# Reviewing an antibody Fv against a Mesorhizobium DUF2604 protein

An aspartate sits on a strand of the target, just ahead of a proline and a valine, and offers a negative charge beside a greasy patch. The target is a DUF2604 domain-containing protein from Mesorhizobium, possibly just one domain of it, and the binder is an antibody Fv. All structures and binding outcomes here are computed predictions, and none is measured in an assay.

Target sequence: MKKLNETSTTAAGQATGSKNKITLIIVVNGDPVSVDANVNAPLHTVIGKALEMSGNVGQPPENWELKDAAGNVLDASKKIEDLGLVAGTKLFLSLRAGAAG

Starting design: VH: DVQLQESGPSLVKPSQTLSLTCSVTGDSITNGLWSWIRKFPGNRLEYMGYVYLSGSSYYNPSLKSRISITRDTSKNQYYLDLNSVTTEDTATYYCANRKGTYWGQGTLVTVSA VL: DIVLTQSPATLSVTPGNSVSLSCRASQSVIFMLHWYQQKSHESPRLLIKFANTLHSGIPSRFSGSGSGTDFTLSINSVETEDFGMYFCQQLFREPNTFGGGTKLEIK

Predicted structure:
Amino acid sequence: MKKLNETSTTAAGQATGSKNKITLIIVVNGDPVSVDANVNAPLHTVIGKALEMSGNVGQPPENWELKDAAGNVLDASKKIEDLGLVAGTKLFLSLRAGAAG
Amino acid sequence: DVQLQESGPSLVKPSQTLSLTCSVTGDSITNGLWSWIRKFPGNRLEYMGYVYLSGSSYYNPSLKSRISITRDTSKNQYYLDLNSVTTEDTATYYCANRKGTYWGQGTLVTVSA
Amino acid sequence: DIVLTQSPATLSVTPGNSVSLSCRASQSVIFMLHWYQQKSHESPRLLIKFANTLHSGIPSRFSGSGSGTDFTLSINSVETEDFGMYFCQQLFREPNTFGGGTKLEIK
């Protein structure tokens, strides 16, 4: 059993468990924050955390969309692991077009 | 302009609770995340924790069982309580916003019998 | 916890010369790293945000570079008011740890 936490990053070849969380960098209107996310959770769970970490409280999470570095809007209903996201991945969070509208 | 000011005792006996207040002027504490950081003799800095917009708090796991960070939005103040202190808790304590753009002047707290 | 190792511990310099200060992280922090200055009897002062962005009001002789695990703070043409302690802080993973500092002192 040896999943766990905290010190498994240096043990190449040891079967220490990785956590089911990864750290994503979420750029909220140009302002980056780090969000720990469960890889088994839908991507949209990141939106609320990122808004709180960045102090953005004026619009509900459903009015925001996440994009990758290439500008593709991600399907936030998908599990994080199913989107192929890895630790340190930078995503961009902004209001949907027409949300202010 | 935003200013932060620490207040509280400068001397605390071992096993007691260290309690500090940060008074914030020039902005509402509901407009950001507000932190406590301490600097030990020898220049080691430790990030202790912060209070979120919701009023919930994050605590450094090294302090988790002993630390409480709370706020009072009507007074525009937030607080540090550190229980069961020892001489190893002697440090200069700073309040600061989480972004690190505003800091108080720091208050030296000595833990001594 | 992510460990930040700053070197050298002390750097002696004659005003007018340029210096570089190192911060090395035990694992990647991508670009999530700040630099602070702290003079005697003062609170920390934010210099550089997110590896390379100069904070408002900081003189342009300060600059930051690096990514991943290796970061550098550069001071071009050191002035007498620049002497003091310099710390890096990572913001990638909680707890957001600090480096041990570099003391910049007059030669």

Numbering runs sequentially along each chain, without an antibody scheme.

At the start, heavy-chain Lys99 in CDR-H3 forms a salt bridge with that aspartate, target Asp31. In CDR-H2, heavy-chain Tyr52 rests on the target's helical Glu52 and Met53, and heavy-chain Leu53 on target Gly55. Light-chain Ile30, Phe31, Met32, Phe50 and Phe92 cover the strand surface around target Ile25 and Pro32, while the backbones of light-chain Leu91 and Phe92 hydrogen-bond to target Ser34.

## Step 1: heavy-chain Tyr52Arg, light-chain Phe31Arg and Phe92Tyr

Predicted binding after these mutations is far worse than that of the starting design. The variant cannot be placed reliably, so only the old contacts are known. Heavy-chain Tyr52 lies on target Glu52 and Met53, light-chain Phe31 on target Ile25, Pro32 and Lys90, and light-chain Phe92 on target Thr23, Ile25 and Gly88. Trading rings for charges probably suits these largely nonpolar contacts poorly, especially beside the lysine, but no single mutation can be blamed.

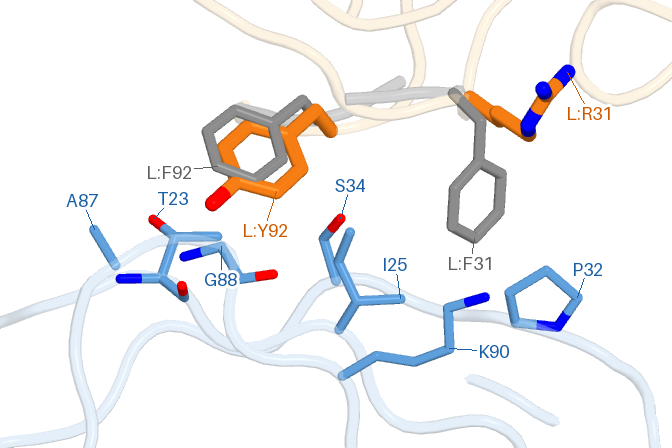
Light-chain Phe92Tyr and Phe31Arg are laid onto the earlier pose near target Thr23, Ile25, Pro32 and Lys90, with old side chains gray, new ones orange and target residues blue. Only one of the repeated predictions is pictured each time, with dashes for its possible hydrogen bonds; a bond that most other predictions lack is treated as absent in the text.

## Step 2: light-chain Ile30Val

This variant brings a large predicted affinity gain and becomes the best design so far. In CDR-L1, isoleucine touches target Ile25 and Gly88, whereas valine, one carbon smaller, keeps only Ile25. The contacts alone do not explain the gain. Perhaps the shorter side chain eases crowding against the Gly88 loop.

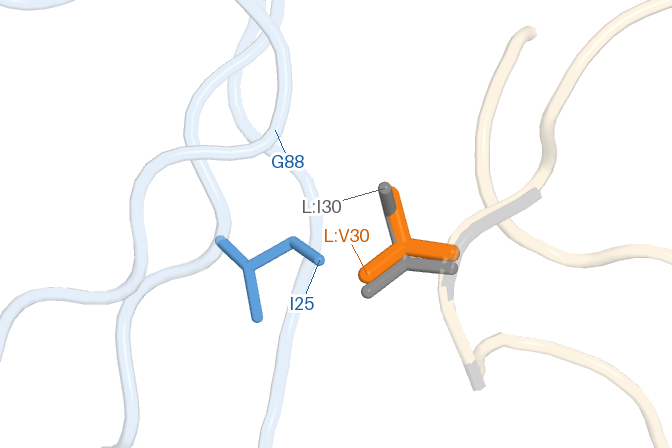
Light-chain Ile30Val is shown with target Ile25 and Gly88.

## Step 3: heavy-chain Leu53Ala and Ser54Phe, light-chain Phe50Glu

The variant is classed as affinity-lowering by the prediction and is set aside. In the best design so far, heavy-chain Leu53 reaches target Glu52, Gly55 and Val57, while alanine only grazes Val57. Heavy-chain Ser54Phe exchanges a faint touch on target Glu52 for packing against Val57. Light-chain Phe50Glu still meets target Pro32, but with a charged group in place of a ring. The new phenylalanine may not make up for the nonpolar cover lost elsewhere.

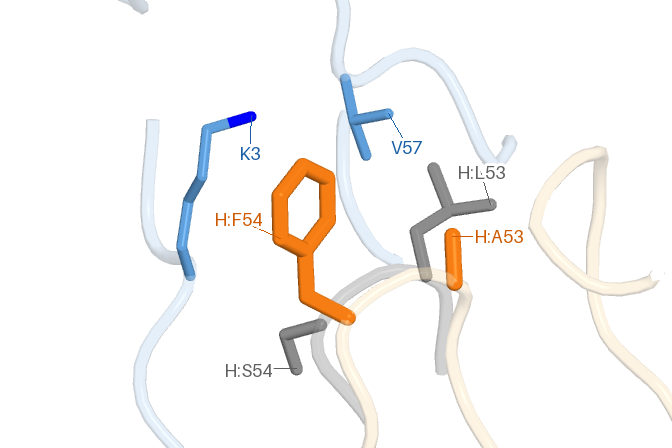
Heavy-chain Leu53Ala and Ser54Phe appear near target Lys3 and Val57, with the old binder laid onto the new pose.

## Step 4: heavy-chain Lys99Arg

The Lys99Arg variant is expected to bind on par with the best design so far, which keeps its lysine. Arginine preserves the salt bridge to target Asp31 and adds a hydrogen bond to the backbone of target Ser54. Light-chain Arg93 also gains a hydrogen bond to target Thr23. Either positive residue appears to satisfy the aspartate, and the extra bonds bring no clear benefit here.

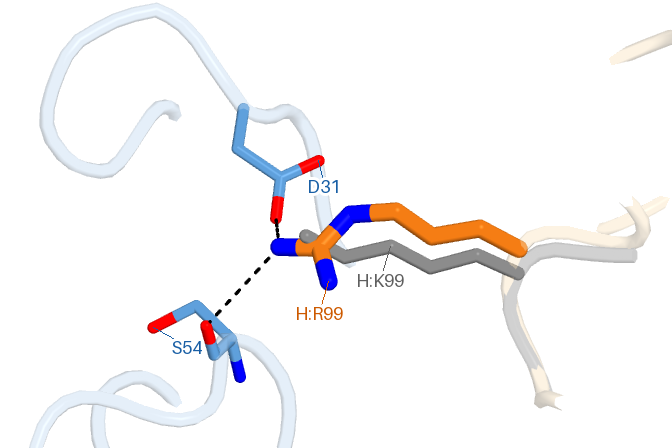
Heavy-chain Lys99Arg is shown with target Asp31 and Ser54.

## Step 5: heavy-chain Arg98Phe, light-chain Val30Ile

This pair is predicted to be strongly unfavorable for binding and is dropped. Heavy-chain Arg98 in CDR-H3 brushes target Met53, but phenylalanine finds no lasting contact. Light-chain Ile30 regains target Gly88 alongside Ile25, and the pose shifts. Undoing step 2 plausibly accounts for much of the loss, though Arg98Phe may contribute.

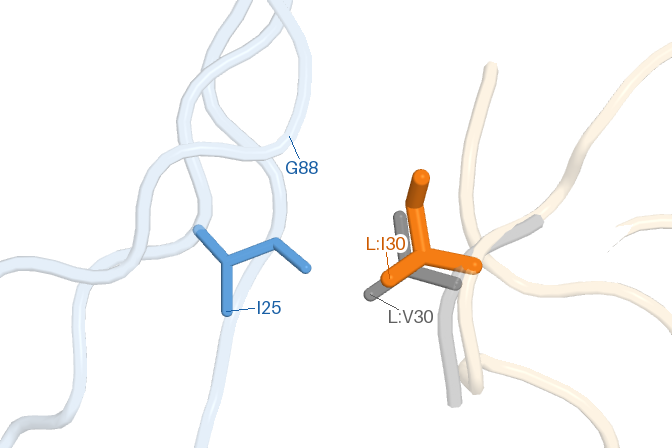
Light-chain Val30Ile is shown with target Ile25 and Gly88.

## Step 6: heavy-chain Leu53Gly, light-chain Arg93Pro

With these mutations, modelled binding falls far below that of the best design so far, and no dependable pose emerges. Glycine removes the side chain that covers target Glu52, Gly55 and Val57. Light-chain Arg93 only skims target Thr23, but proline there could distort CDR-L3 right beside the backbone bonds to target Ser34. Either could be responsible.

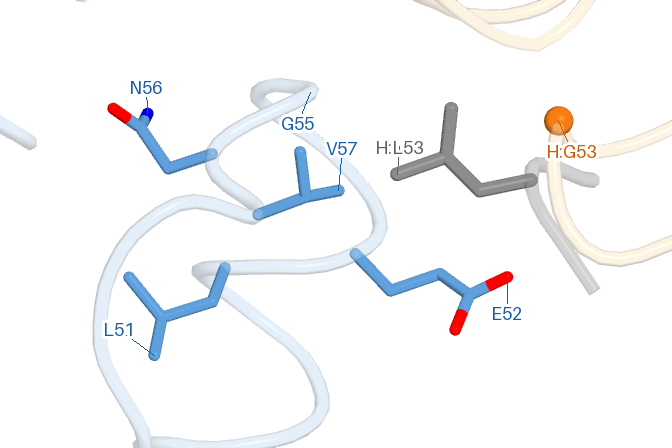
Heavy-chain Leu53Gly is laid onto the earlier pose near target Glu52, Gly55 and Val57.

## Step 7: light-chain Leu91Phe

The variant shows a predicted loss of affinity, so leucine stays. The backbone hydrogen bond to target Ser34 gives way to a marginal contact. Since phenylalanine has the same backbone groups, the effect is probably indirect, with the larger ring nudging CDR-L3 out of position.

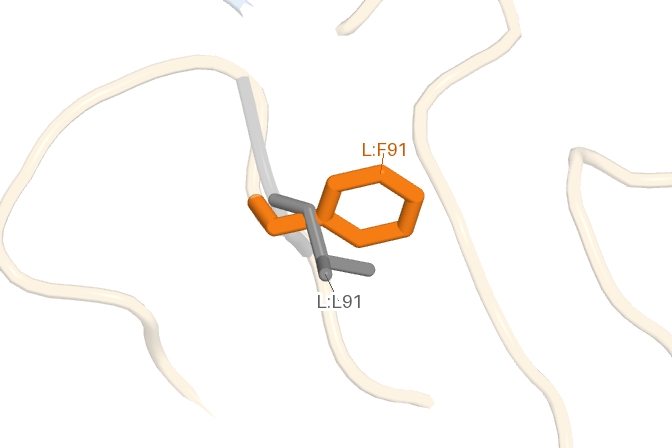
Light-chain Leu91Phe is shown with no target residue close enough to be drawn.

## Step 8: light-chain Phe50Thr

The prediction marks Phe50Thr as affinity-lowering, and phenylalanine is retained. Both side chains contact target Pro32 from CDR-L2, so a change of partner does not explain the result. An aromatic face commonly stacks well on proline, and the small, polar threonine likely covers it less well.

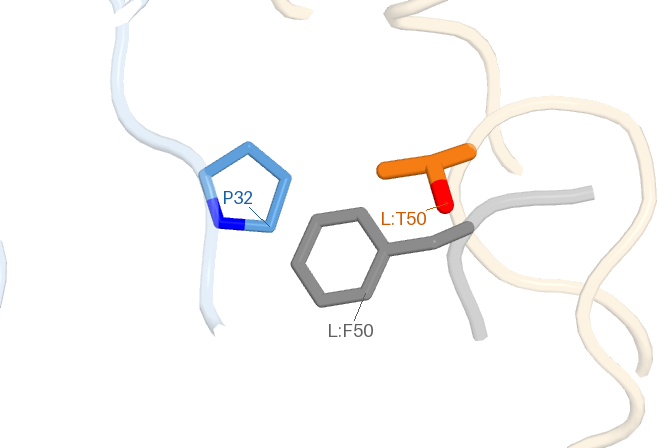
Light-chain Phe50Thr is shown with target Pro32.

## Step 9: heavy-chain Leu53Lys, light-chain Met32Ser and Phe92Ser

This variant is expected to bind far more weakly than the best design so far. Its placement is uncertain, leaving only the old contacts as a guide. Light-chain Met32 covers target Ile25, Pro32 and Val33, and light-chain Phe92 covers target Thr23, Ile25 and Gly88. Serines would leave much of that surface bare, while heavy-chain Lys53 would put a charge near target Val57. The combined loss of hydrophobic packing is a likely cause.

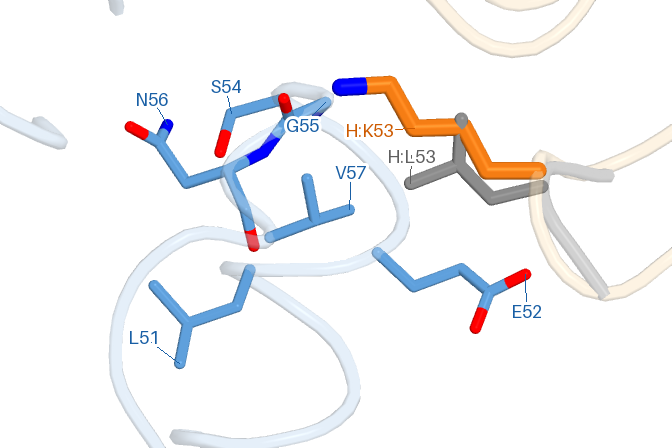
Heavy-chain Leu53Lys is laid onto the earlier pose near target Glu52, Gly55 and Val57.

## Step 10: light-chain Val30Ile, Phe31Tyr and Glu94Phe

Together these mutations are computed to be very unfavorable for binding and are discarded. No trustworthy pose is available. The variant restores the bulkier isoleucine beside target Ile25, adds a hydroxyl to the ring lying on target Ile25, Pro32 and Lys90, and replaces a glutamate that grazes target Met53. The result is consistent with a preference for light-chain Val30, but says little about the other positions.

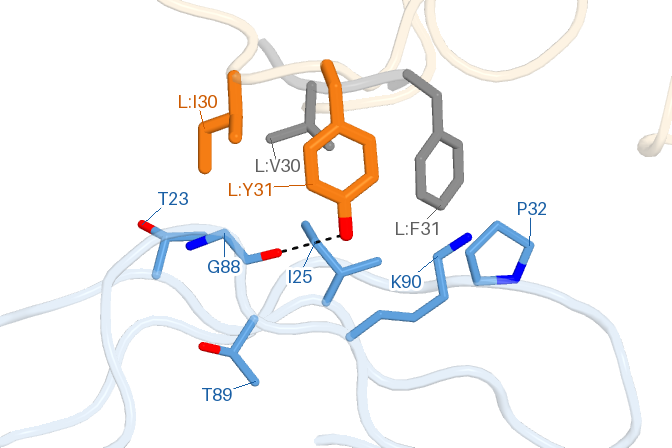
Light-chain Phe31Tyr and Val30Ile are shown near target Ile25, Pro32, Gly88 and Lys90.

## Step 11: heavy-chain Leu33Pro and Lys99Arg

Predicted binding after this pair is better than that of the best design so far, and both mutations carry forward. Proline in CDR-H1 keeps leucine's contact with target Met53. Heavy-chain Arg99 again pairs with target Asp31 and bonds to the backbone of target Ser54.

The neighbours change too. Heavy-chain Tyr50 now rests on target Met53, and heavy-chain Arg98 gains a salt bridge to target Asp31 and a hydrogen bond to the Met53 backbone. Heavy-chain Leu53 loses target Gly55. Because Lys99Arg alone is neutral in step 4, the gain probably comes from proline reshaping the region, either by itself or together with the arginine.

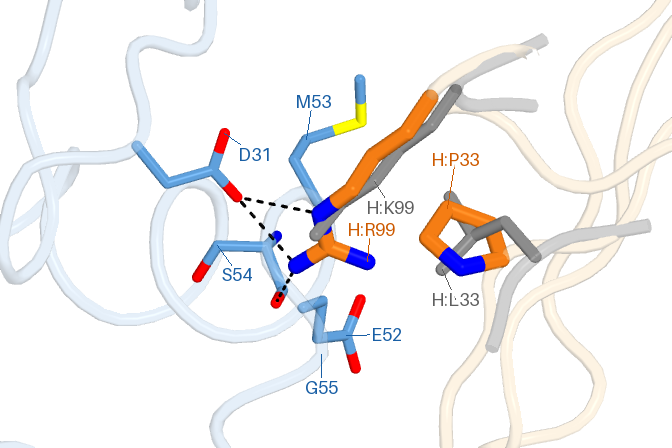
Heavy-chain Lys99Arg and Leu33Pro are shown near target Asp31, Met53 and Ser54.

## Step 12: heavy-chain Tyr52Phe, light-chain Arg93Lys and Glu94Gln

The variant yields a predicted affinity gain and becomes the best design so far, with all three mutations. Heavy-chain Phe52 keeps the tyrosine's contacts with target Glu52 and Met53, so the hydroxyl seems dispensable. Light-chain Lys93 skims target Thr23 as arginine does. Light-chain Gln94 lightly touches target Met53, where glutamate has no stable contact in the preceding design. These small differences do not explain the gain or show which mutation supplies it.

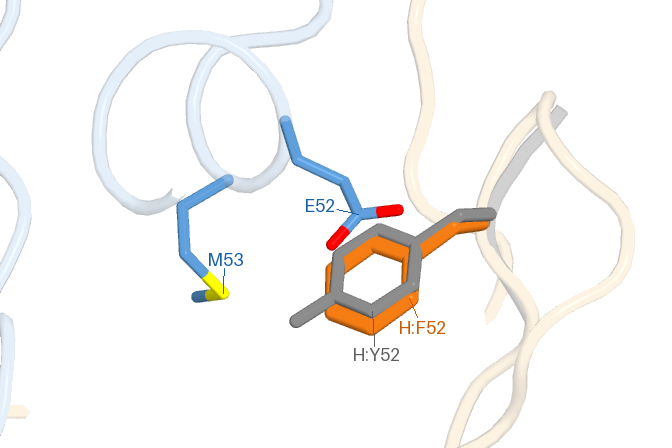
Heavy-chain Tyr52Phe appears with target Glu52 and Met53, with the old binder laid onto the new pose.

## Step 13: heavy-chain Arg99Ile, light-chain Leu91His

This variant is rated as strongly affinity-lowering in the prediction and is not kept. It finds no reliable position on the target. Isoleucine can supply neither arginine's salt bridge to target Asp31 nor its hydrogen bond to the target Ser54 backbone. Histidine puts a ring where phenylalanine disturbs the bond to target Ser34 in step 7. Both mutations may contribute.

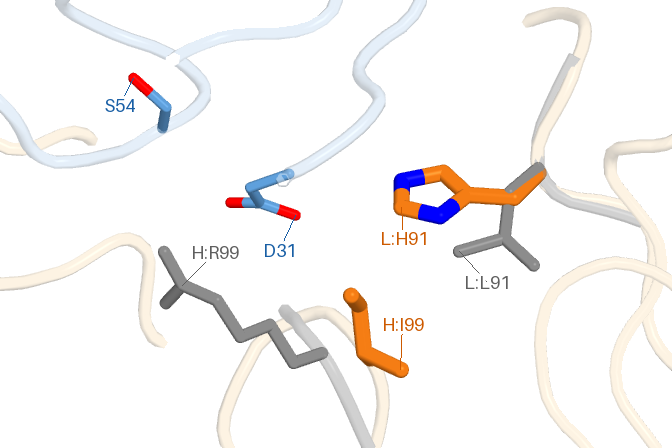
Heavy-chain Arg99Ile and light-chain Leu91His are laid onto the earlier pose near target Asp31 and Ser54.

## Step 14: heavy-chain Pro33Val and Arg98Asn

This variant is expected to show weaker binding than the best design so far. Valine still packs against target Met53. Asparagine, shorter and neutral, loses arginine's salt bridge to target Asp31 and its hydrogen bond to the Met53 backbone, and is left just brushing Met53. Those losses are the visible explanation, though removing proline may matter too.

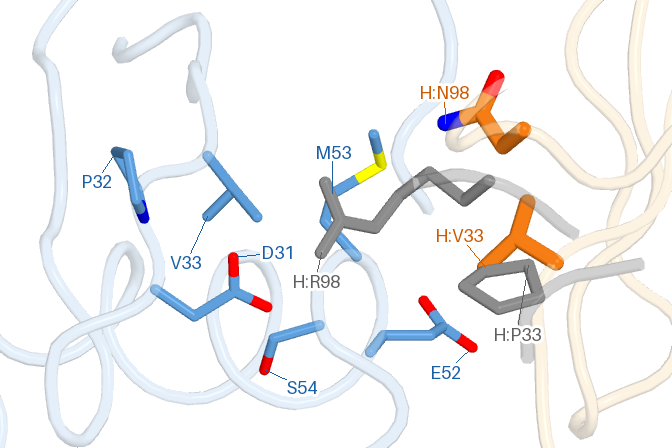
Heavy-chain Arg98Asn and Pro33Val are shown near target Asp31 and Met53.

## Step 15: heavy-chain Leu53Val, light-chain Val30Thr and Phe50Tyr

The combination is modelled as unfavorable for binding and is not adopted. Leucine's packing on target Val57 fades to light touches on Glu52 and Val57. Threonine keeps the contact with target Ile25 but brings a hydroxyl to a nonpolar partner. Tyrosine still covers target Pro32 and adds a hydrogen bond to its backbone. Any benefit from that bond seems outweighed by poorer hydrophobic contact elsewhere.

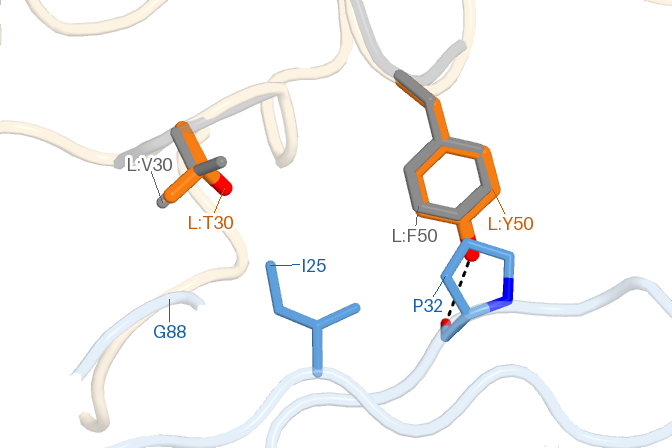
Light-chain Phe50Tyr and Val30Thr are shown with target Ile25, Pro32 and Gly88.

## Step 16: heavy-chain Pro33Ala, light-chain Phe31Met and Leu91Ile

Predicted binding after these mutations is much worse than that of the best design so far. Alanine loses proline's hold on target Met53. Light-chain Met31 keeps the contacts with target Ile25, Pro32 and Lys90, and light-chain Ile91 keeps the backbone bond to target Ser34. The lost methionine contact is one suspect, but subtler changes in light-chain fit could share the blame.

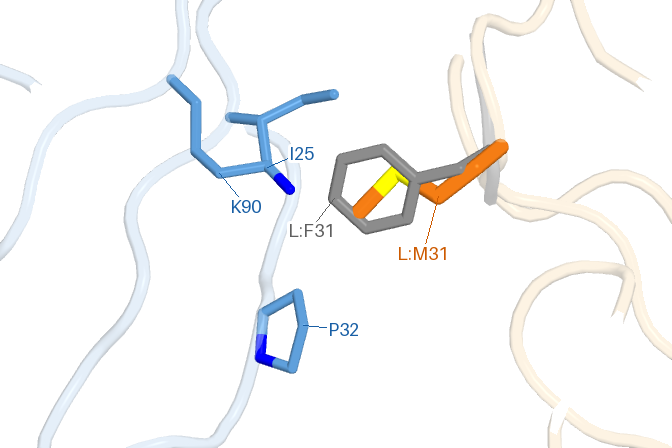
Light-chain Phe31Met is shown with target Ile25, Pro32 and Lys90.

## The resulting design

The best design overall comes from step 12. It carries heavy-chain Leu33Pro, Tyr52Phe and Lys99Arg, and light-chain Ile30Val, Arg93Lys and Glu94Gln. It is predicted to bind far better than the starting design, with a confidently modelled interface that also includes a hydrogen bond from heavy-chain Ser54 to target Glu52.

Final design: VH: DVQLQESGPSLVKPSQTLSLTCSVTGDSITNGPWSWIRKFPGNRLEYMGYVFLSGSSYYNPSLKSRISITRDTSKNQYYLDLNSVTTEDTATYYCANRRGTYWGQGTLVTVSA VL: DIVLTQSPATLSVTPGNSVSLSCRASQSVVFMLHWYQQKSHESPRLLIKFANTLHSGIPSRFSGSGSGTDFTLSINSVETEDFGMYFCQQLFKQPNTFGGGTKLEIK

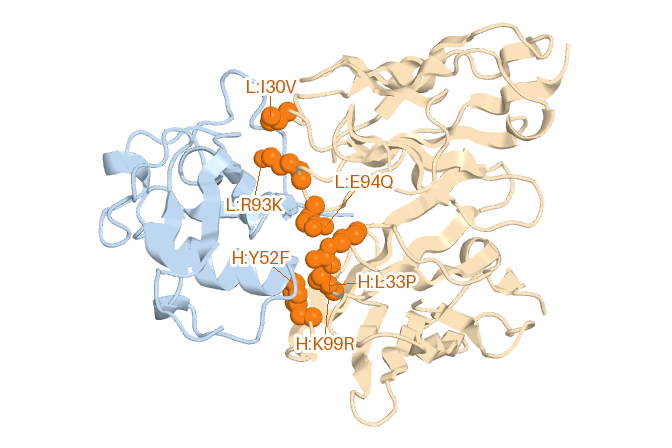
The whole final complex shows the target in pale blue, the binder in pale orange and the side chains that differ from the start as orange spheres.

## What this target wants

The predictions favor positive charge at target Asp31, supplied by heavy-chain Arg98 and Arg99, which also reach the backbone of target Met53 and Ser54. Around the Met53 side chain they favor the nonpolar surfaces of heavy-chain Pro33, Tyr50 and Phe52, with heavy-chain Leu53 extending to target Val57.

On the strands, they favor hydrophobic cover of target Ile25 and Pro32 by light-chain Phe31, Met32, Phe50 and Phe92. Single mutations give the clearest evidence, all in the light chain: valine over isoleucine at 30, phenylalanine over threonine at 50, and leucine over phenylalanine at 91, where the backbone bond to target Ser34 is at stake.

The predictions argue against extra bulk at light-chain 30 and 91. Less directly, since the mutations come in groups, they disfavor removing the CDR-H3 charges, shortening heavy-chain Leu53, or replacing the hydrophobic cover with small or charged residues. An added contact or hydrogen bond does not by itself mean better predicted binding.